The target was a bacterial protein containing a polymerase beta nucleotidyltransferase domain, and the binder was a nanobody (VHH). All structures were computed rather than measured, as was every judgment of whether a change strengthened, weakened or preserved binding.

Target sequence: MNKIIYLISTHINIFELFTEVYIFGSIVKNSEFPNDIDLLLVYEEYTKEIENEKNIIDEFLATLFKLEIDITLLSEKELMQTNFLEKISFNYQKLK

Starting nanobody: EVQLVESGGGLVQAGGSLRLSCVASGIINDDDPLAWYRQPPGNERDWVATIAGEYTMYADSVKGRFTVSRDNAKNTLYLQMNSLEPEDTATYYCWDVETLIWGQGTLVTVSS

A model of the two together, with the target as the first chain:
Amino acid sequence: MNKIIYLISTHINIFELFTEVYIFGSIVKNSEFPNDIDLLLVYEEYTKEIENEKNIIDEFLATLFKLEIDITLLSEKELMQTNFLEKISFNYQKLK
Amino acid sequence: EVQLVESGGGLVQAGGSLRLSCVASGIINDDDPLAWYRQPPGNERDWVATIAGEYTMYADSVKGRFTVSRDNAKNTLYLQMNSLEPEDTATYYCWDVETLIWGQGTLVTVSS
Repeated sequence: MNKIIYLISTHINIFELFTEVYIFGSIVKNSEFPNDIDLLLVYEEYTKEIENEKNIIDEFLATLFKLEIDITLLSEKELMQTNFLEKISFNYQKLK
Repeated sequence: EVQLVESGGGLVQAGGSLRLSCVASGIINDDDPLAWYRQPPGNERDWVATIAGEYTMYADSVKGRFTVSRDNAKNTLYLQMNSLEPEDTATYYCWDVETLIWGQGTLVTVSS
């Protein structure tokens, strides 16, 4: 199992405020040495708490992996409206 | 190079407290992530807590009862365990996330 995916999955409870979590980008495309970790976090309603939790997750994972974390935040409505998952060619792994 | 040694385990009554220590030998950076895992008898190892820089994260089963901390001057990781339950009975291991090195473990037994 990929170490990054294993550790994010071990810590999945850090995403309790989000309804869906996806990892995509170079790690899913079998990059040997990813330069960053791309995450999509999906929420129901935007709040200050969602923003604060996203920042905590960013800093924690960046420290854990010593890599840049690129977080995309979308509401459930925005996820449907933008067709984001189609635009990344369904190259993702759903973690939650 | 990095070697991890746990201590502080023992027998404790339900509702009691213990503090575990994990001493790291070798060169370890202040920001290097360290974790606690536990292996209940007859079961797989389960994640307990992680410290990475100033951030601490906990498994749901231990939130509010356990606290992970580190003393960088002593190269020591701590796990303060309060309100212990029989389900907390396990061998507790510290783990260096970067090197994947495990300690030898320390046994905690919580009796009812």

The site lay mainly on two helical stretches of the target, K3 to I14 and I56 to L64, with E16 and K66 in adjoining loops. It mixed hydrophobic side chains, such as L7, I14, F60 and L64, with polar and charged ones. Numbering ran sequentially along each chain, without an antibody scheme. Every change was made in the nanobody, and each mutant was compared with its parent, the best design up to that point.

The first mutant, A52D/G53T/E98I, was expected to bind far less tightly than the parent. In the binder's CDR2, A52 had rested against target F60 and T63, and G53 had grazed T63. In CDR3, E98 had formed a salt bridge with target K66. The mutant could not be placed reliably, so its contacts were unknown. A charge beside an aromatic ring, crowding and the removal of an ion pair were all plausible costs.

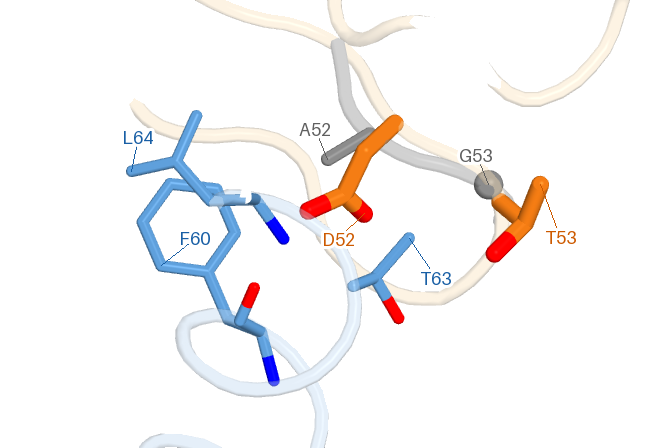
A52D and G53T near target F60, T63 and L64, with the mutant overlaid on the parent's pose (old side chains gray, new ones orange, target residues blue). In every panel, a dashed line is a polar contact in that particular model; only those that persist from model to model count as bonds in the text.

The A52G/Y58W/E98S mutant lost much of its predicted affinity. Its position on the target was also uncertain. Glycine removed the methyl group that had met target F60 and T63, and serine had no charge to offer target K66. Tryptophan added bulk at a CDR2 residue whose hydrogen bond to target N13 had involved the backbone.

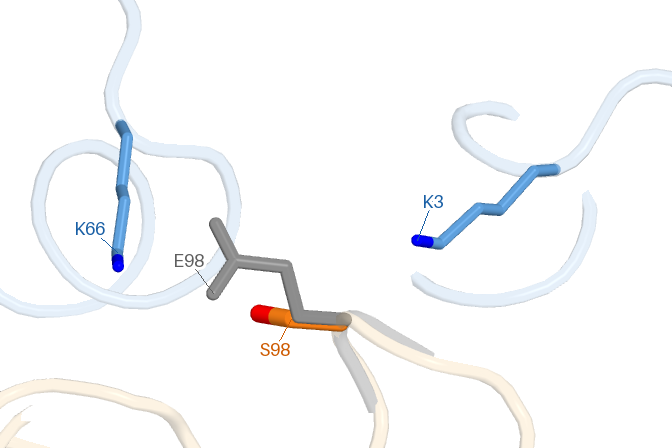
E98S near target K3 and K66, with the mutant overlaid on the parent's pose.

The computed effect of D32I/Y55L/V97I on binding was strongly detrimental. In CDR1, D32 had paired with target K66, whereas I32 found no lasting partner. In CDR2, L55 kept the tyrosine's contacts with target E59 and F60 but not I56. In CDR3, I97 retained a backbone hydrogen bond to target K3 and contact with L64, and added L7. Elsewhere, binder D31 and Y37 gained hydrogen bonds, but binder Y58 and D60 lost theirs to target N13. The damage could not be assigned to any one change.

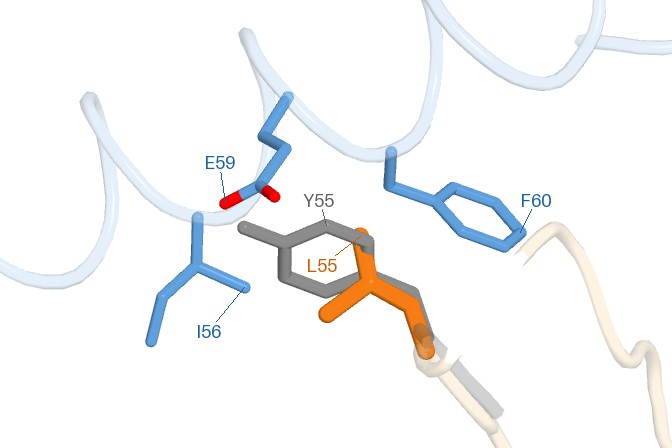
Y55L beside target I56, E59 and F60.

For Y58F, the computed verdict was an improved binder. Removing the hydroxyl left the backbone hydrogen bond to target N13 intact, as expected for a bond that did not use the side chain. The contacts did not explain the gain. This mutant became the parent.

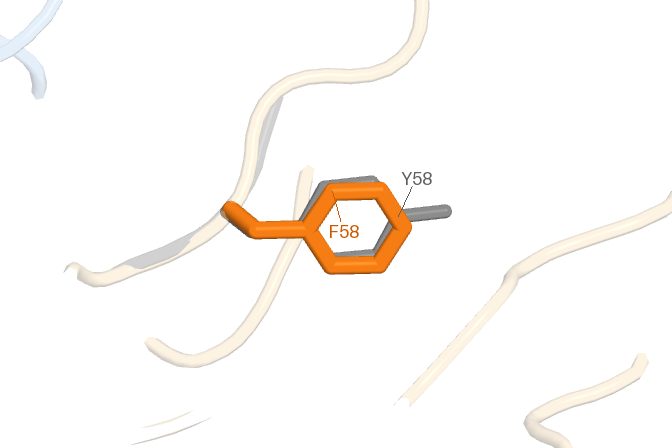
Y58F, with no target residue close enough to be drawn.

In silico, the affinity of the M57L mutant declined relative to the parent. This CDR2 methionine had lain against target I14 and F60, and leucine kept both contacts while adding H11. An extra contact therefore did not guarantee a better design. The branched leucine may have fitted less comfortably than the flexible, unbranched methionine.

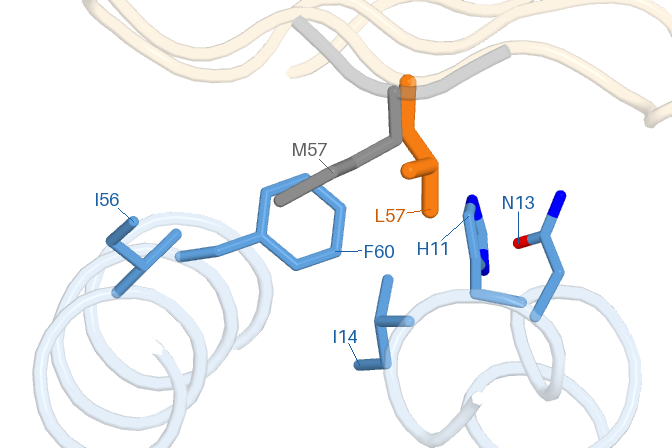
M57L among target H11, N13, I14, I56 and F60.

With N29L/P33G/Y55R/V97Q, the binder was predicted to hold the target far less tightly. In CDR1, N29 had only brushed target K66, but P33 had sat against L64, as had V97. Y55 had covered target I56, E59 and F60 and, in this parent, hydrogen-bonded to E59. No dependable pose emerged. Glycine may have loosened CDR1, and the polar side chains at 55 and 97 may have weakened hydrophobic packing.

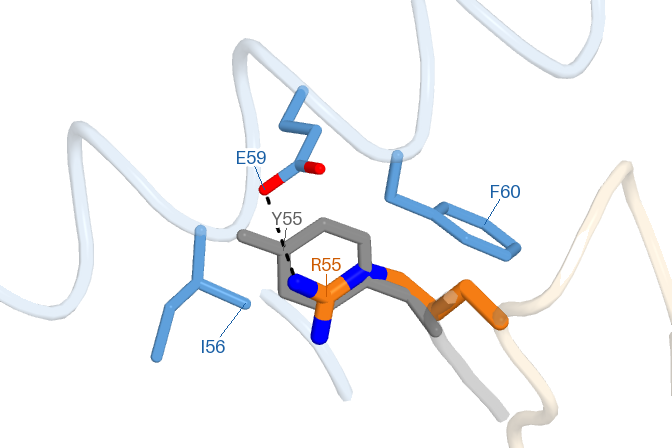
Y55R beside target I56, E59 and F60.

The N29S/P33K/T50L/G53D mutant was expected to bind much more weakly than the parent. Binder T50, in CDR2, had hydrogen-bonded to target H11 while touching both H11 and F60, and leucine lacked its hydroxyl. Lysine at 33 brought a positive charge near target L64 and K66, while the other changes affected peripheral contacts with K66 and T63. Without a trustworthy model of the complex, these remained possible causes only.

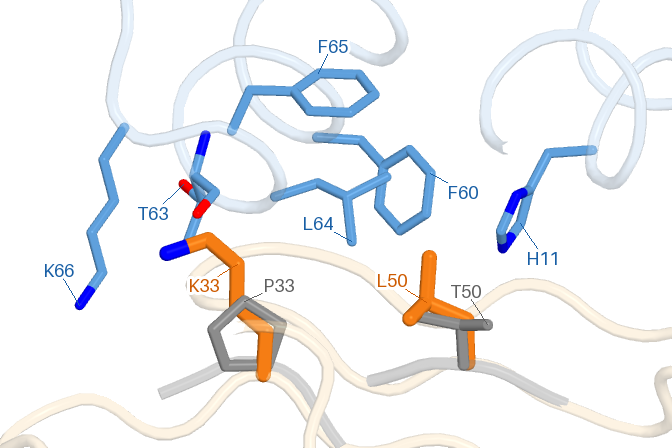
T50L and P33K near target H11, F60, L64 and K66, with the mutant overlaid on the parent's pose.

The T50Y/G53N/F58T mutant suffered a large loss of predicted affinity. It too lacked a well-defined placement. Tyrosine was much larger than the threonine that had fitted against target H11 and F60, and asparagine added a side chain beside T63, so crowding was a reasonable suspicion. Threonine also replaced the ring at 58, next to target N13.

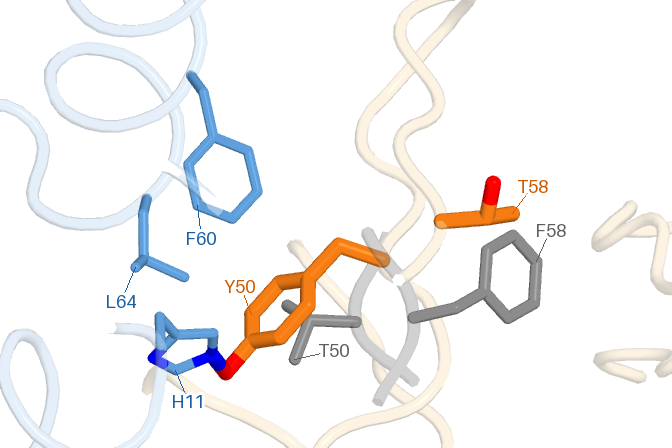
T50Y and F58T with target H11, F60 and L64.

The modelled effect of D32T/Y55D/F58Y/A59S was highly unfavorable. The changes removed the charge that had paired with target K66, put an acid beside target E59, reversed the helpful Y58F and altered a CDR2 alanine at the edge of target N13. Repulsion between the acids might have contributed, but the pose was too uncertain to show it.

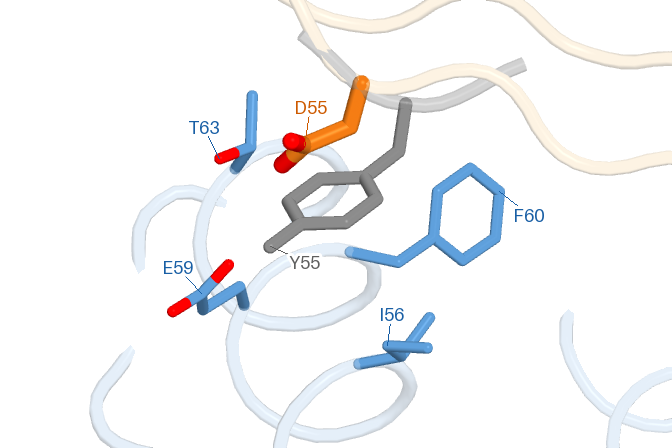
Y55D near target I56, E59, F60 and T63.

For P33N/V97I/L100D, the prediction was a better binder. N33 kept the proline's contact with target L64 and added hydrogen bonds to the backbone of T63 and L64. An amide suits such a spot, because backbone groups near the end of a helix often lack partners. I97 kept the backbone bond to target K3 and leaned on L7 instead of L64, while D100, in CDR3, largely gave up the leucine's contact with K3.

The surroundings shifted too. Binder D31 gained a backbone hydrogen bond to target K66, framework Y37 bonded to target Y6, and binder W95 reached K3. The D32 salt bridge and the contact of Y55 with target I56 disappeared. The bonds from N33 offered an attractive explanation, although that change was never isolated. All three changes were carried forward.

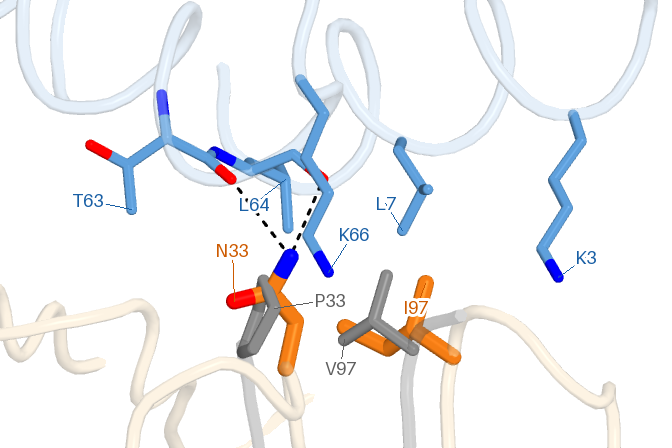
P33N and V97I with target K3, L7, T63, L64 and K66.

The computed affinity of N33Q/F58V/E98D fell far below that of the new parent. Q33 still touched target L64 but no longer bonded to the backbone of T63 and L64. V58 kept the backbone bond to target N13, and D98 kept the salt bridge with K66. The extra methylene of glutamine may have carried the amide out of position, though loss of the ring at 58 could also have mattered.

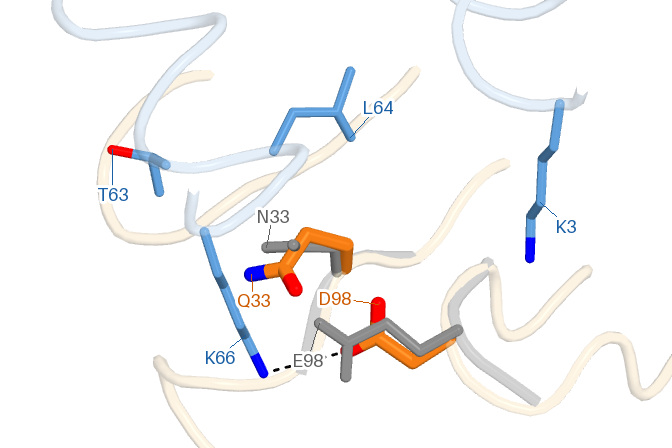
N33Q and E98D with target K3, T63, L64 and K66.

With N33R/G53T/D100Y, binding appeared far weaker in the prediction. Arginine replaced the short amide that had bonded to the target's backbone, threonine added bulk beside target T63, and tyrosine replaced an acid that had skimmed target K3. No arrangement of the complex was convincing enough to distinguish their effects.

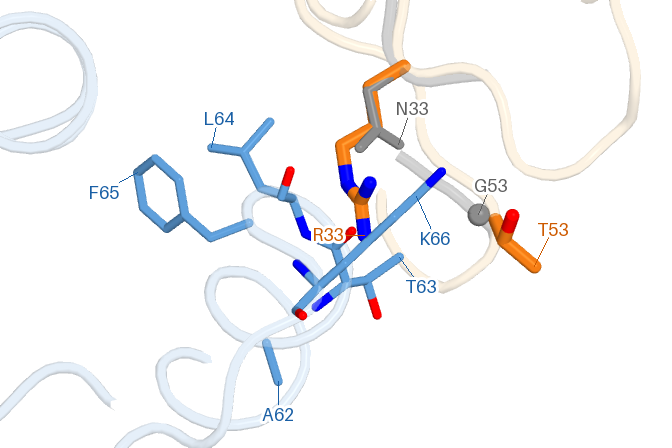
N33R and G53T near target T63, L64 and K66, with the mutant overlaid on the parent's pose.

The N29D/E54R/Y55L/M57Q mutant was expected to bind more tightly than the parent. Binder positions 29 and 54 made no stable target contact before or after. L55 met target E59 and F60 as tyrosine had, and Q57, unbranched near the backbone like methionine, still lay against I14 and F60. The contacts thus left the gain unexplained, and all four changes passed into the next parent. Y55L had earlier appeared in a much poorer mutant, a reminder that a combined result says little about each component.

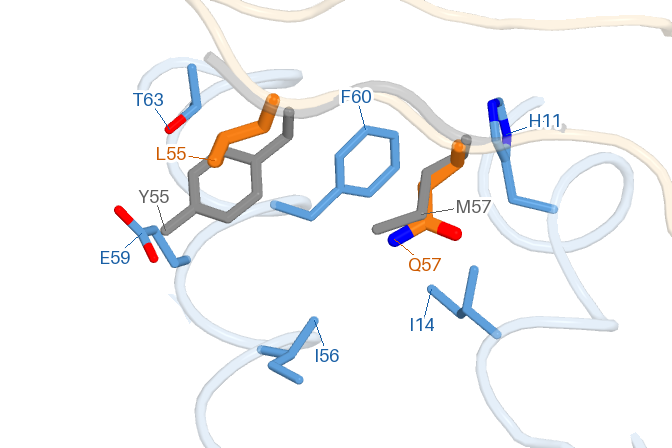
M57Q and Y55L near target I14, E59 and F60.

The E98D mutant kept roughly the same predicted affinity. The shorter acid preserved the salt bridge with target K66 but lost the glutamate's packing against it, while binder I97 picked up target L64. Charge seemed to matter more than length here, which also made E98D a less likely cause of the decline in N33Q/F58V/E98D. The parent retained E98.

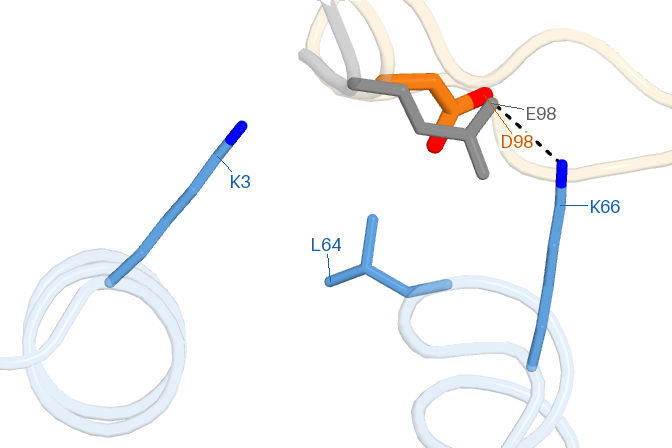
E98D with target K3, L64 and K66.

The predicted effect of G53P was severely detrimental. Glycine had made only glancing contact with target T63, yet its replacement alone left the binder without a reliable pose. Glycine permits backbone angles that other residues disfavor, so it may have been needed to shape CDR2. This was consistent with the poor results of mutants carrying threonine, aspartate or asparagine there.

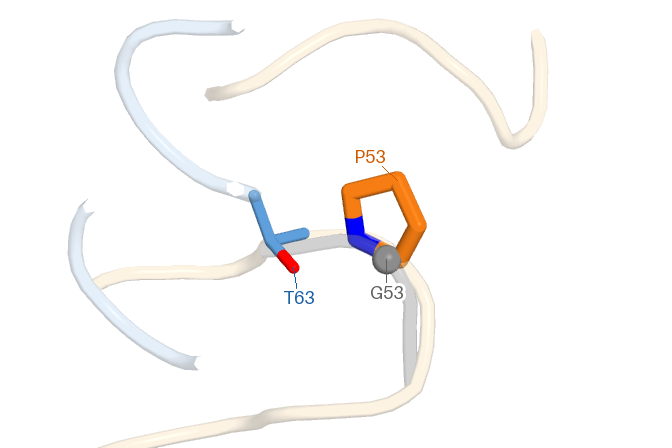
G53P beside target T63.

For D31Q, the calculation indicated an equivalent binder. The backbone hydrogen bond from this CDR1 residue to target K66 survived, suggesting that the negative charge was dispensable. The parent kept D31.

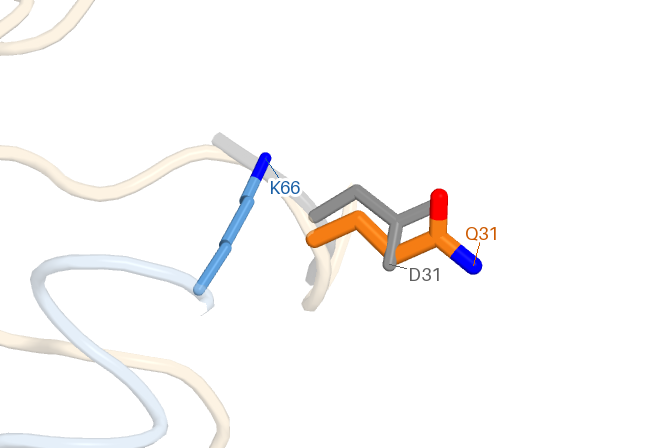
D31Q beside target K66.

In silico, the affinity of L55I/Q57K/A59Q/W95F dropped sharply. I55 still met target E59 and F60, and Q59 stayed at the fringe of N13, but K57 lost the glutamine's contact with I14. In CDR3, W95 had spanned target K3, Y6 and L7, whereas the smaller F95 merely grazed L7. Binder Y37 switched its hydrogen bond from target Y6 to T10, and W47 gained one to H11, against which T50 no longer packed. Reduced coverage of the target's first helix and a charge beside its hydrophobic residues were both plausible causes.

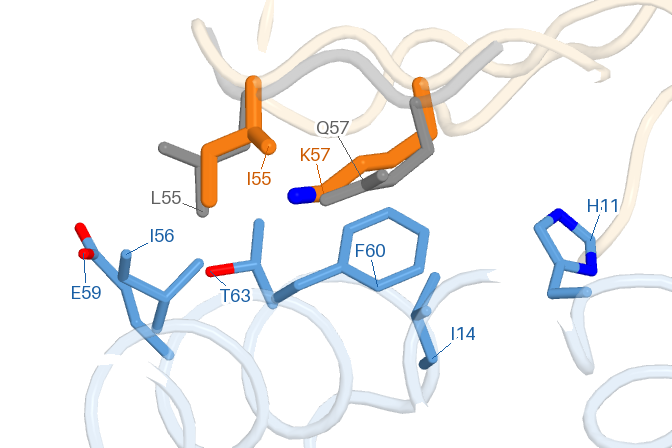
L55I and Q57K near target H11, I14, E59 and F60.

With A52P, the binder was predicted to attach far less tightly. Alanine had nestled against target F60, T63 and L64, and the proline mutant could not be positioned with confidence. Together with the mutants containing aspartate or glycine, this suggested a need for a small nonpolar side chain on an undistorted backbone.

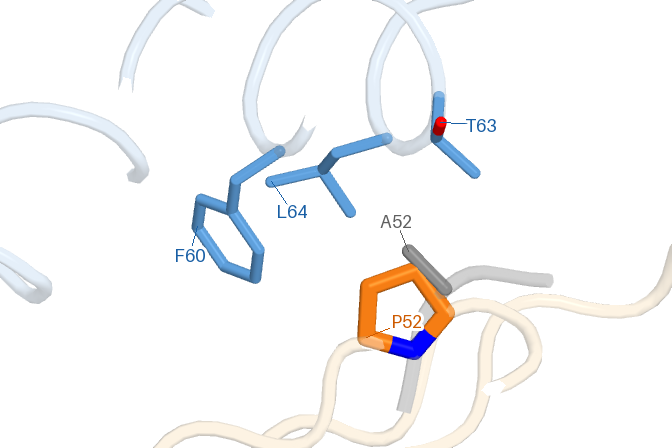
A52P near target F60, T63 and L64.

The D31F mutant was expected to bind less tightly than the parent. F31 lost the backbone hydrogen bond to target K66 and found no other steady contact. Farther away, framework D60 stopped packing against target N13 and moved away from the like charge of E16. Since glutamine had been tolerated, the bulky hydrophobic ring may have shifted the loop, showing how a side chain could affect even a backbone bond.

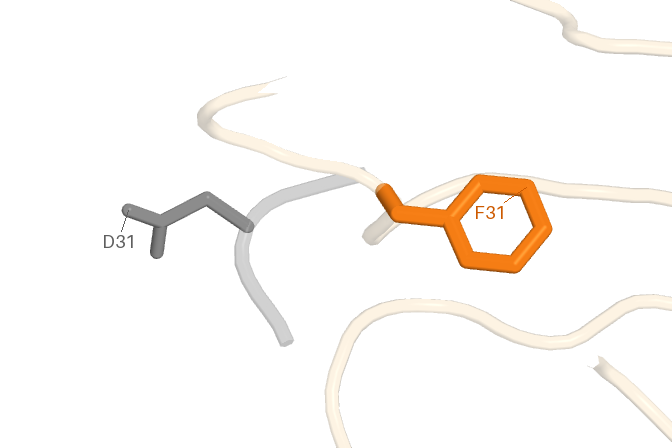
D31F, with the parent overlaid on the mutant's pose and no target residue close enough to be drawn.

The best design overall carried N29D, P33N, E54R, Y55L, M57Q, Y58F, V97I and L100D. It was predicted to bind far better than the starting nanobody, and its interface was modelled with confidence.

Final nanobody: EVQLVESGGGLVQAGGSLRLSCVASGIIDDDDNLAWYRQPPGNERDWVATIAGRLTQFADSVKGRFTVSRDNAKNTLYLQMNSLEPEDTATYYCWDIETDIWGQGTLVTVSS

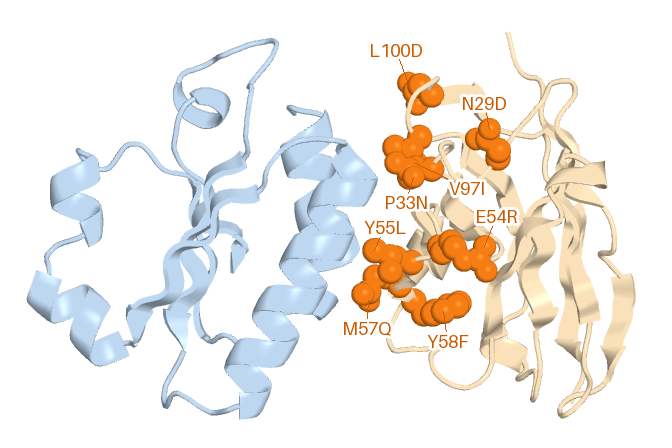
The final complex, with the target in pale blue, the binder in pale orange and side chains that differ from the start as orange spheres.

The predictions favored a binder that covered both target helices and secured their edges with polar contacts. Along the first helix, a large aromatic at binder position 95 and an aliphatic residue at 97 covered target K3, Y6 and L7. Framework W47 lay against target T10 and H11, and Y37 and D60 hydrogen-bonded to Y6 and N13, although these three binder residues were never varied. Around target F60, the favored binder residues were a small hydroxyl-bearing threonine at 50, alanine at 52 followed by glycine at 53, leucine or tyrosine at 55, and a flexible, uncharged glutamine or methionine at 57.

At the edges, the predictions favored asparagine at binder position 33 for the backbone of target T63 and L64, an acid of either length at 98 and a polar residue at 31 for target K66, and phenylalanine over tyrosine at 58. The clearest changes to avoid were proline at 52 or 53, leucine at 57 and phenylalanine at 31, each tested alone. Combined changes argued more tentatively against extra bulk at 50 or 53, longer side chains at 33, charges at 52, 55 or 57, a smaller ring at 95 and loss of the acid at 98.